Researcher: The target is a HIT domain-containing protein, with this sequence: MQPSVFTRIIRGELPAAKVYEDEHTFAFMDAGQVNPGHVIVATRRQVETILELDDELAGALFRTAARVARAVDAAFRPEGITVLQANRPAGWQTVPHVHLHVLPRHQGDGVELVWPRKEPPLAQLLELAARIRVE

The starting design is an 89-residue minibinder: RRFRLRYGDVVFELDDEEFRSFAYTFLEFMAYRGLDPAETRDFERRAEDGDRESFLAAAQAFFQRDGLRFFESEELVERFIESSIEDAR

Modelled complex:
């Protein structure tokens, strides 16, 4: 597997403004700041999507994101915070390395999360739910 | 066949696999940094045309022009190039 740009940052092969690191996670400022305080929290181990992420690493990742979000809130006092994670191109993943964005948000900041709502009846929702087996 | 990439006084020699590793790494770096779309398309075109000498000449010019803006030191430029080549091995 070819090292991702995040693996290269973690190795010190590309510069980044580090925010926090521990055994499992590495957090640094996103080079393309959406709003001031926009942080990437990445797994140190290169895992491509959430589908290959084990439970313990998933837990460590989100715990770091929560710590980072609290620090961002204290430092930047945003009106809101969006935490998001993308998988595969259709999900808007651009770097093939699991990471969370911690995004400070403000009214009118130009960030739009819009999706067409569908309103299926409850019977259809029950049918869809029955197809999902959570292990 | 080997191809050459120069940065300062250092010359890197790349075989086919090393070129592919470097080119992939460089294009991913450009995408991550959100660099000039016209320049990014130019590098993508050179990679698609299979003209490895053309790709390397353009990358050499990029590092000479902009390397310190993005890597902070000549040592990090060299390390970036060297590691992308070594990862092919």
């Amino acid at each position: 597997m070819q090292p991702s740009v995040f693996t290269r940052i973690i190795r010190g092969e590309l510069p980044a403004a580090k925010v926090y690191e521990d055994e499992h996670t590495f957090a640094f400022m996103d080079a393309g700041q959406v709003n001031p305080g926009h942080v990437i929290v990445a797994t140190r181990r290169q895992v491509e999507t959430i589908l290959e992420l084990d439970d313990e690493l998933a837990g460590a990742l989100f715990r770091t994101a929560a710590r980072v979000a609290r620090a961002v809130d204290a430092a930047f006092r945003p009106e809101g915070i969006t935490v998001l994670q993308a998988n595969r191109p259709a999900g808007w993943q651009t770097v093939p390395h699991v990471h969370l964005h911690v995004l400070p948000r403000h009214q009118g900041d130009g960030v739009e999360l819009v999706w067409p709502r569908k309103e299926p009846p409850l019977a259809q929702l029950l049918e869809l739910a029955a197809r999902i087996r959570v292990e | 066949r080997r191809f050459r990439l120069r940065y300062g006084d250092v010359v890197f020699e790349l075989d086919d696999e090393e070129f592919r590793s470097f080119a992939y790494t460089f294009l991913e770096f450009m995408a991550y940094r959100g660099l000039d779309p016209a320049e990014t398309r130019d590098f993508e075109r050179r990679a698609e045309d299979g003209d490895r000498e053309s790709f390397l000449a353009a990358a050499q010019a990029f590092f000479q022009r902009d390397g310190l803006r993005f890597f902070e030191s000549e040592e990090l430029v060299e390390r970036f190039i060297e590691s992308s080549i070594e990862d092919a091995r």

Modeller: All the structures and binding effects here come from computation, not from measurement.

Researcher: The first candidate has the binder swaps F70L and R79P. Phe70 in helix 3 grazes target Pro15, and Arg79 in helix 4 rests against target Glu13. What happens?

Modeller: It scores below the start, and no reliable bound structure emerges. Proline may disturb helix 4, but the two effects can't be separated here.

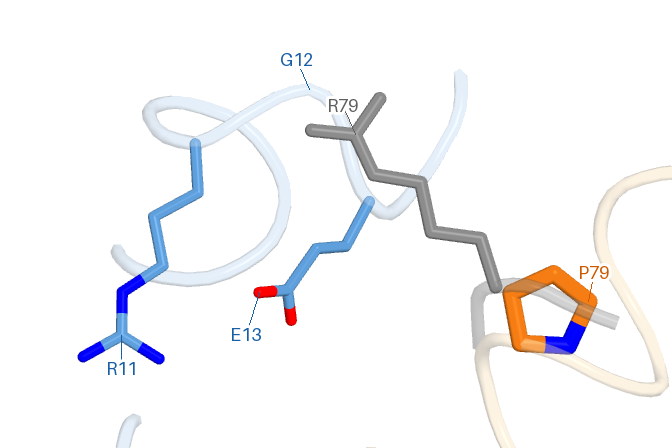
R79P near target Arg11, Gly12 and Glu13, with the old side chain gray, the new one orange and target residues blue. Throughout, dashed lines are the polar contacts of just the one model drawn; the discussion ignores those that don't recur across predictions.

Researcher: What about E28H with Y32H, in helix 1? Glu28 lies against target Ser4 and Val5, and Tyr32 against target Val5, Phe6, Ile9 and Ala31.

Modeller: Computed binding goes down sharply, leaving the binder's placement uncertain. A smaller, more polar histidine probably covers that hydrophobic patch less well than tyrosine, though losing the glutamate may matter too.

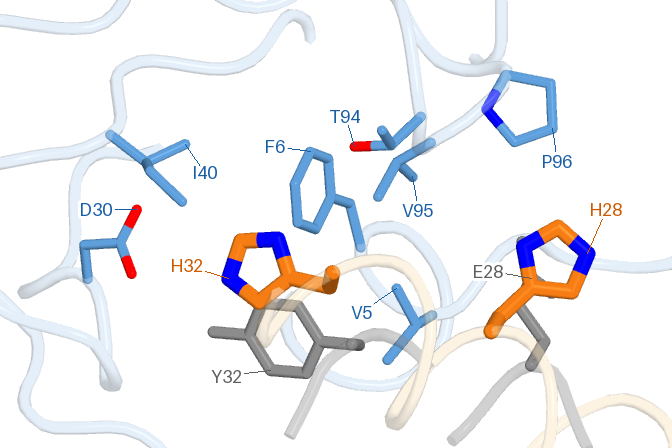
Y32H and E28H, with target Val5, Phe6, Val95 and Pro96.

Researcher: And T25D with F71R? Thr25 in helix 1 hydrogen-bonds to target Gln2 and Arg8, while Phe71 in helix 3 leans on target Leu14.

Modeller: The pair is far inferior by the score, with no dependable pose. Putting a charge against the target's leucine is a plausible cost, but either swap could be responsible.

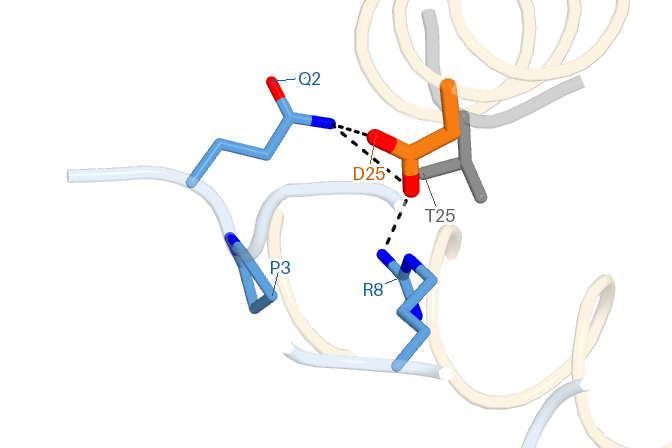
T25D beside target Gln2, Pro3 and Arg8.

Researcher: Suppose the only swap is E28L, replacing the glutamate that meets target Ser4 and Val5.

Modeller: That alone is predicted to be very harmful. The new contacts are uncertain, but the site seems to need something leucine lacks, perhaps a carboxylate to accept a hydrogen bond from the target's backbone.

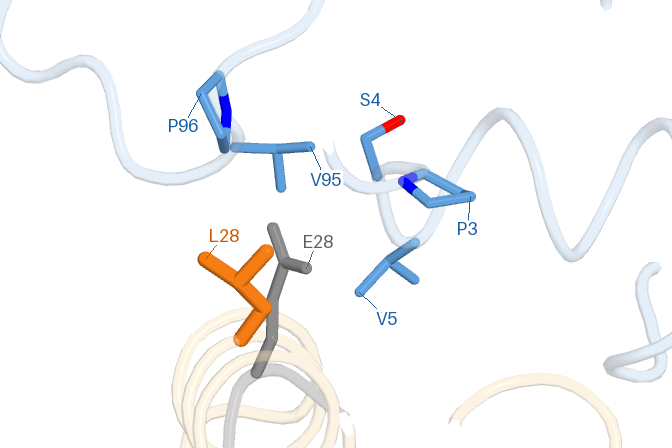
E28L among target Ser4, Val5, Val95 and Pro96.

Researcher: How do F71I and R79H fare? They change the binder's contacts with target Leu14 and Glu13, respectively.

Modeller: They score far below the start, without a convincing complex. Branched isoleucine may not reach the target's leucine as the ring does, although the histidine's share is unknown.

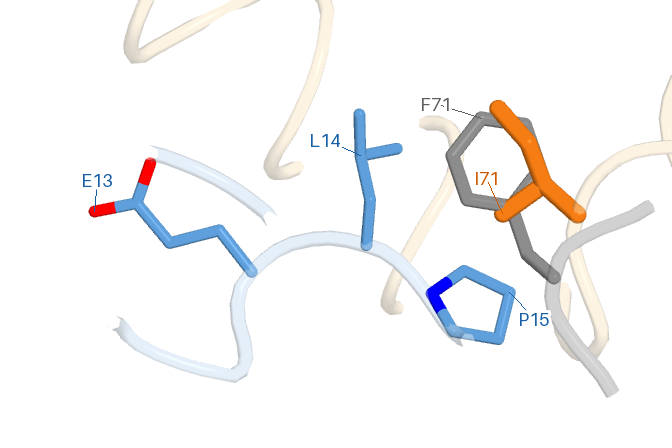
F71I next to target Glu13, Leu14 and Pro15.

Researcher: Take E28V with F80L. Glu28 adjoins target Ser4 and Val5, and Phe80 in helix 4 presses on target Leu14.

Modeller: Computed binding falls a long way, and the pose is unresolved. Valine, like leucine, removes the carboxylate at binder position 28, and shrinking Phe80 may also loosen the packing.

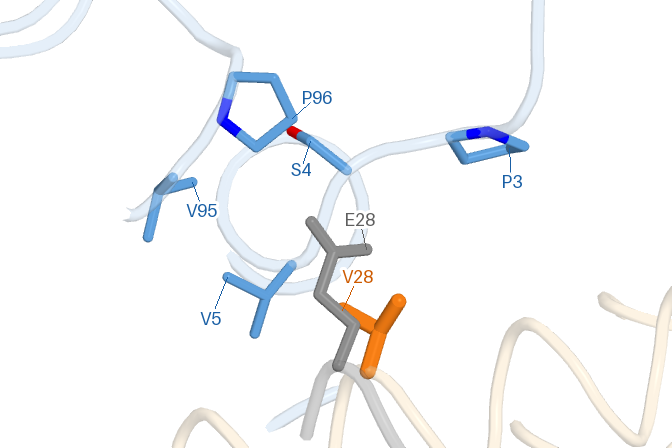
E28V with target Ser4, Val5 and Pro96.

Researcher: What of E28R and R79I, reversing the charge beside target Ser4 and Val5 and removing the one beside target Glu13?

Modeller: This candidate is also much inferior by the score, with no trustworthy placement. Histidine, leucine, valine and arginine at binder position 28 all accompany large losses, suggesting a need for glutamate, though only leucine appears alone.

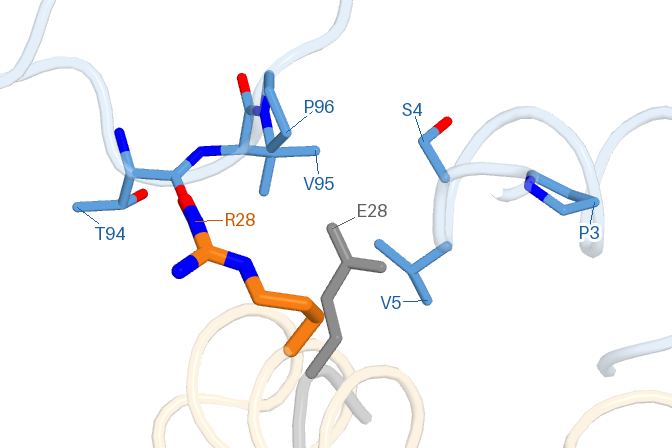
E28R near target Ser4, Val5, Thr94 and Val95.

Researcher: Next come F29Y and G34R. Phe29 in helix 1 touches target Leu14, while Gly34, in a loop, has no steady target contact.

Modeller: Computed binding goes up, making this the best design so far, and both swaps carry forward. Tyr29 spans target Val5 and Leu14, while Arg34 just brushes target Gly32. Binder Tyr32 gains a hydrogen bond to the backbone of target Ala31, though binder Asp87 loses its salt bridge to target Arg11. The broader aromatic packing may explain the gain, but this pair alone can't establish that.

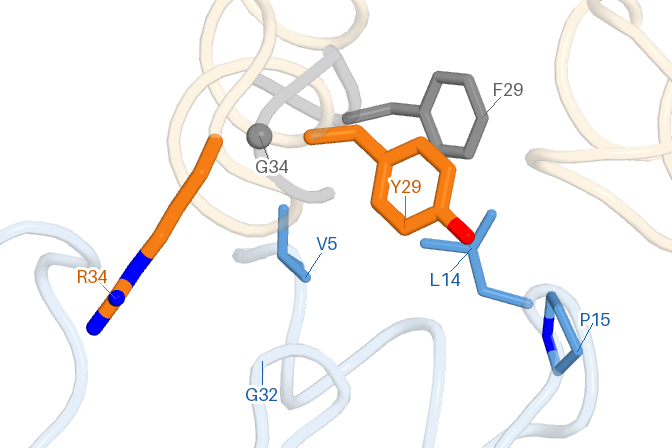
F29Y and G34R, with target Val5, Leu14, Pro15 and Gly32.

Researcher: On that design, what do Y29M and Y32H do? Tyr29 covers target Val5 and Leu14. Tyr32 meets target Val5, Phe6, Ile9, Ala31 and Val95, and makes that backbone hydrogen bond.

Modeller: Together they are predicted to be very harmful, and no clear pose remains. The hydrophobic surface probably favors large rings, though the loss can't be divided between the two.

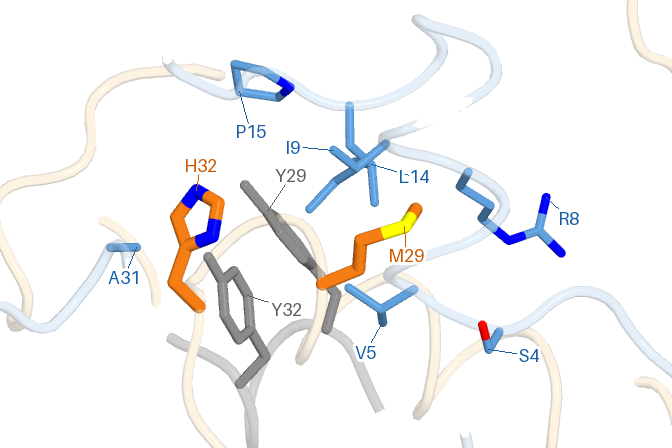
Y32H and Y29M laid onto the earlier design's pose, near target Val5, Ile9, Leu14 and Ala31.

Researcher: And Y24F with D87S? Tyr24 in helix 1 lies on target Gln2. Asp87 in helix 4 touches target Pro3 and forms a salt bridge with target Arg8.

Modeller: They score far below the best design so far. Phe24 keeps the contact with target Gln2, and Ser87 touches it too, but offers target Arg8 only a hydrogen bond. The hydrogen bonds from binder Thr25 to target Arg8 and binder Ser83 to target Glu13 disappear. A weakened polar network is the likely cost, although the missing tyrosine hydroxyl could contribute.

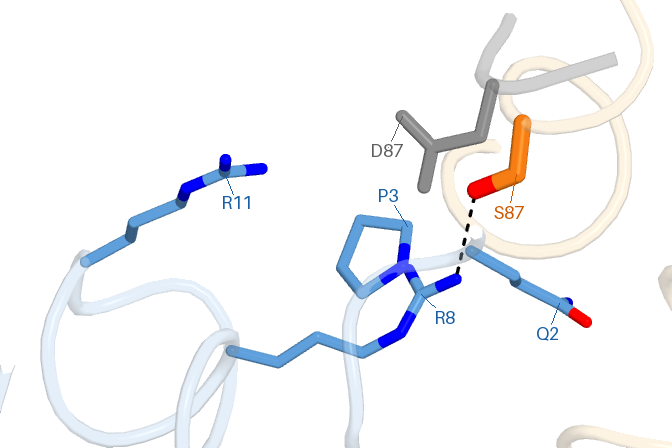
D87S beside target Gln2, Pro3, Arg8 and Arg11.

Researcher: What if Y29F reverts the tyrosine lying across target Val5 and Leu14, while binder Arg34 stays?

Modeller: Computed binding goes down. Phe29 reaches only target Leu14, and hydrogen bonds vanish between binder Tyr32 and target Ala31 and between binder Thr25 and target Gln2. Helix 4 gains contacts, including the salt bridge to target Arg11, without making up the difference. So the hydroxyl of Tyr29 does contribute, perhaps by influencing how helix 1 sits.

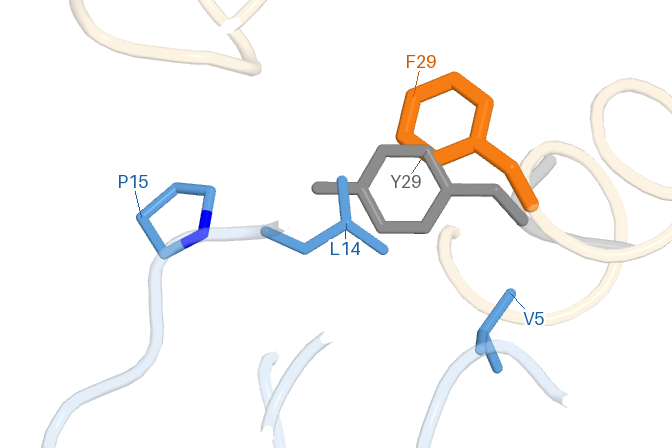
Y29F with target Val5, Leu14 and Pro15.

Researcher: How about R33Q? Arg33 in helix 1 rests on target Ala31.

Modeller: By the score it is far inferior. Gln33 hardly reaches that alanine, binder Tyr29 loses target Val5, and binder Ser83 loses its hydrogen bond to target Glu13. The long arginine may help seat the whole binder, since its one local contact scarcely explains so large a drop.

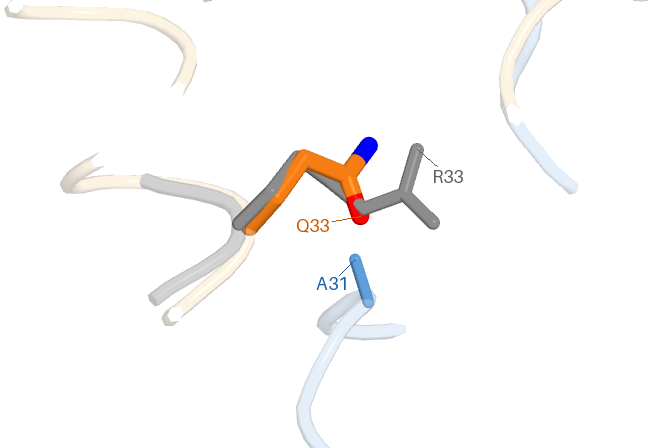
R33Q next to target Ala31.

Researcher: Then T25A. The threonine hydrogen-bonds to target Gln2 and Arg8, and also lies against that arginine.

Modeller: It scores above the best design so far and takes its place. Ala25 only skims target Arg8, but binder Phe80 now meets that arginine, binder Ser83 settles against target Glu13, and binder Asp87 regains its salt bridge to target Arg11. Binder Ser21 loses a backbone hydrogen bond to target Gln2, and binder Tyr32 loses target Ile9. A small, neutral, helix-friendly residue may let helix 4 fit more closely, outweighing the lost bonds.

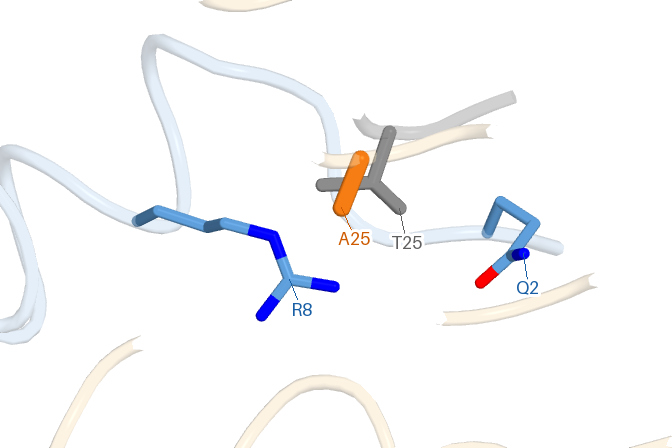
T25A beside target Gln2 and Arg8.

Researcher: With Ala25 kept, what do L68E and L76M do? Leu68 in helix 3 makes no lasting target contact, and Leu76 in helix 4 touches target Pro15.

Modeller: They are predicted to be harmless but bring no gain, so neither is kept. Glu68 stays off the target, Met76 extends across target Glu13, Leu14 and Pro15, and binder Ser21 regains its backbone bond to target Gln2. More contacts need not mean better predicted binding.

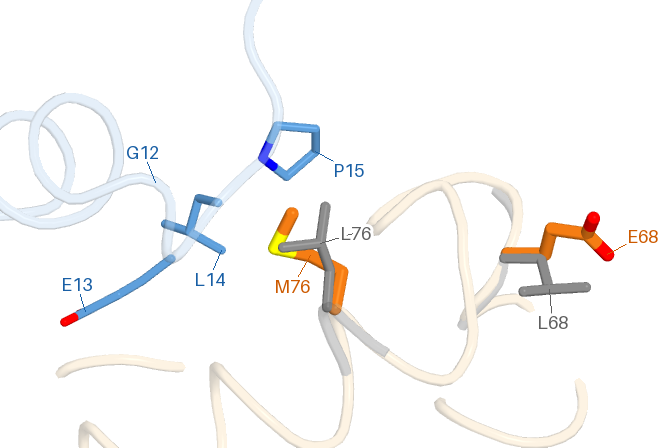
L76M and L68E, with target Glu13, Leu14 and Pro15.

Researcher: What about R79P by itself? In this design, Arg79 only grazes target Arg11, Gly12 and Glu13.

Modeller: That candidate is inferior by the score. Pro79 has no stable target contact, and binder Ser83 no longer nestles against target Glu13, although helix 1 recovers contacts with target Gln2 and Ile9. Proline lacks a backbone amide hydrogen, so the cost may lie in distorting helix 4.

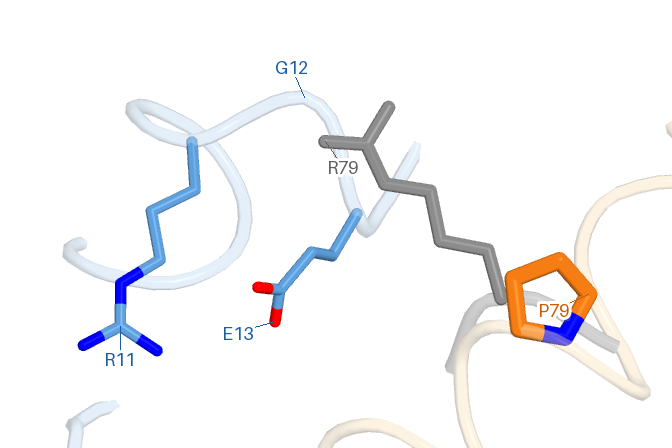
R79P alongside target Arg11, Gly12 and Glu13.

Researcher: And R46Y with L76M? Arg46 in helix 2 has no regular target partner, and Leu76 sits on target Pro15.

Modeller: Computed binding stays about level, and the best design so far stands. Tyr46 finds no partner either, Met76 again spans target Glu13 to Pro15, and binder Glu28 picks up target Pro96. Binder position 76 seems to accept either hydrophobic side chain.

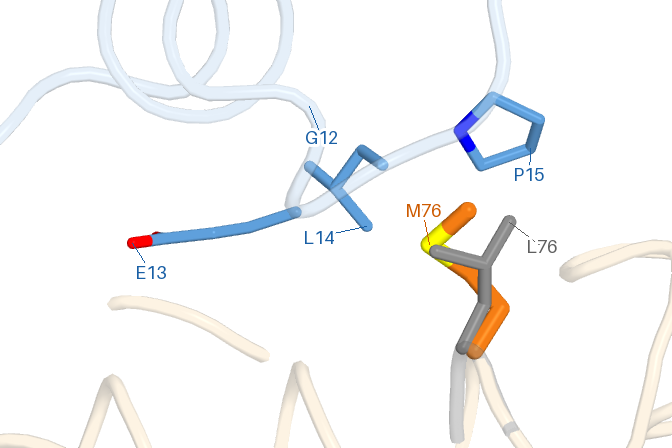
L76M near target Gly12, Glu13, Leu14 and Pro15.

Researcher: Consider F70E with S84N. Phe70 lightly touches target Pro15, and Ser84 in helix 4 just reaches target Arg8.

Modeller: The pair is predicted to be very harmful, and the binder can't be placed reliably. Such light contacts don't explain that. Phe70 might support the binder's own fold, or asparagine might crowd the target's arginine.

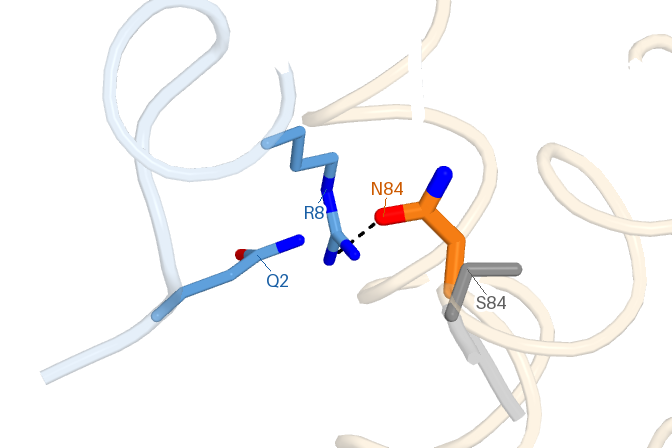
S84N with target Gln2 and Arg8.

Researcher: What does S84A do alone, at that same glancing contact with target Arg8?

Modeller: It scores about the same as the best design so far and isn't carried forward. Ala84 brushes the arginine much as serine does, so the hydroxyl appears dispensable.

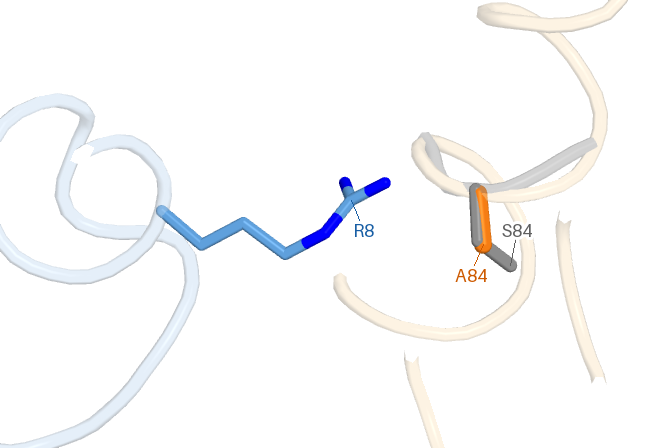
S84A beside target Gln2 and Arg8.

Researcher: How do S21L and D87Q fare? Ser21 in helix 1 hydrogen-bonds to target Gln2. Asp87 touches target Pro3 and pairs with target Arg8 and Arg11, though it sits near the like charge of target Glu13.

Modeller: Computed binding goes down. Leu21 lies against target Gln2 with a backbone hydrogen bond, while Gln87 keeps only target Pro3. Binder Tyr24 loses target Gln2 and binder Ser83 loses target Glu13, although helix 1 adds contacts with target Ile9, Val95 and Pro96. The lost salt bridges are a likely cause, consistent with the D87S candidate, but both cases include a second swap.

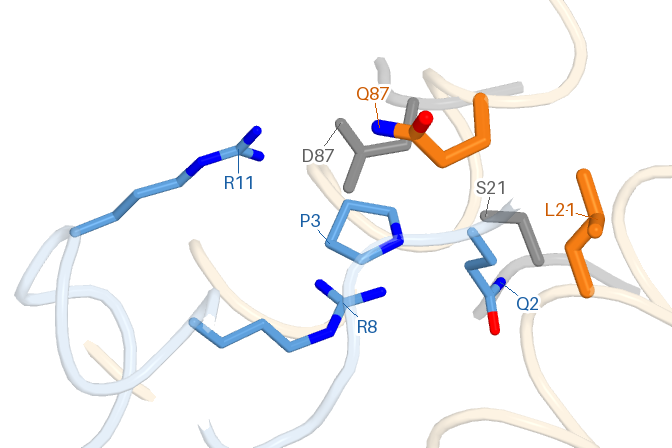
D87Q and S21L, with target Gln2, Pro3, Arg8 and Arg11.

Researcher: Which design is best overall?

Modeller: The one carrying F29Y, G34R and T25A, which scores far above the start and has a confidently predicted interface. Its sequence is: RRFRLRYGDVVFELDDEEFRSFAYAFLEYMAYRRLDPAETRDFERRAEDGDRESFLAAAQAFFQRDGLRFFESEELVERFIESSIEDAR

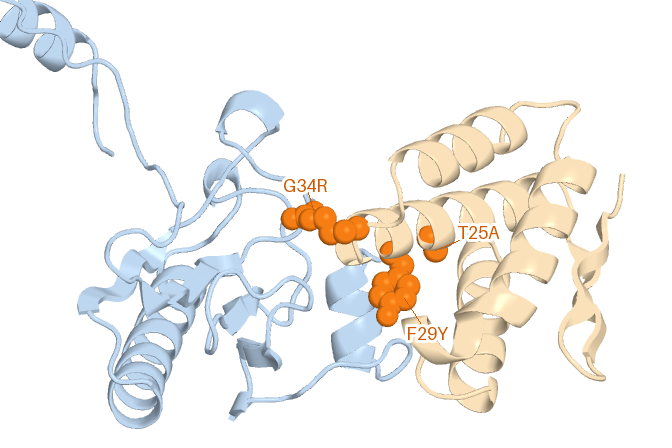
The whole final complex, with the target pale blue, the binder pale orange and the side chains changed by T25A, F29Y and G34R as orange spheres.

Researcher: So what does this target want from a binder?

Modeller: The predictions favor aromatic side chains over the target's Val5, Phe6, Leu14 and Ala31. Binder Tyr29 bridges the valine and leucine and is preferred to phenylalanine. Binder Tyr32 covers target Val5 and Phe6 and hydrogen-bonds to the backbone of target Ala31, while binder Phe71 and Phe80 gather around target Leu14.

Around that patch, they favor matched polar groups. Binder Glu28 hydrogen-bonds to the backbone of target Val5, binder Ser83 links target Arg8 and Glu13, and binder Asp87 pairs with target Arg8 and Arg11. Elsewhere on the binder, they favor a small alanine at 25 and a long arginine at 33, and tolerate methionine at 76 or alanine at 84.

The clearest things to avoid in the binder are leucine at 28, glutamine at 33 and proline at 79. Replacing the rings at 32, 70, 71 or 80, or removing the charge at 87, also looks unfavorable in the predictions, though that evidence comes only from paired swaps.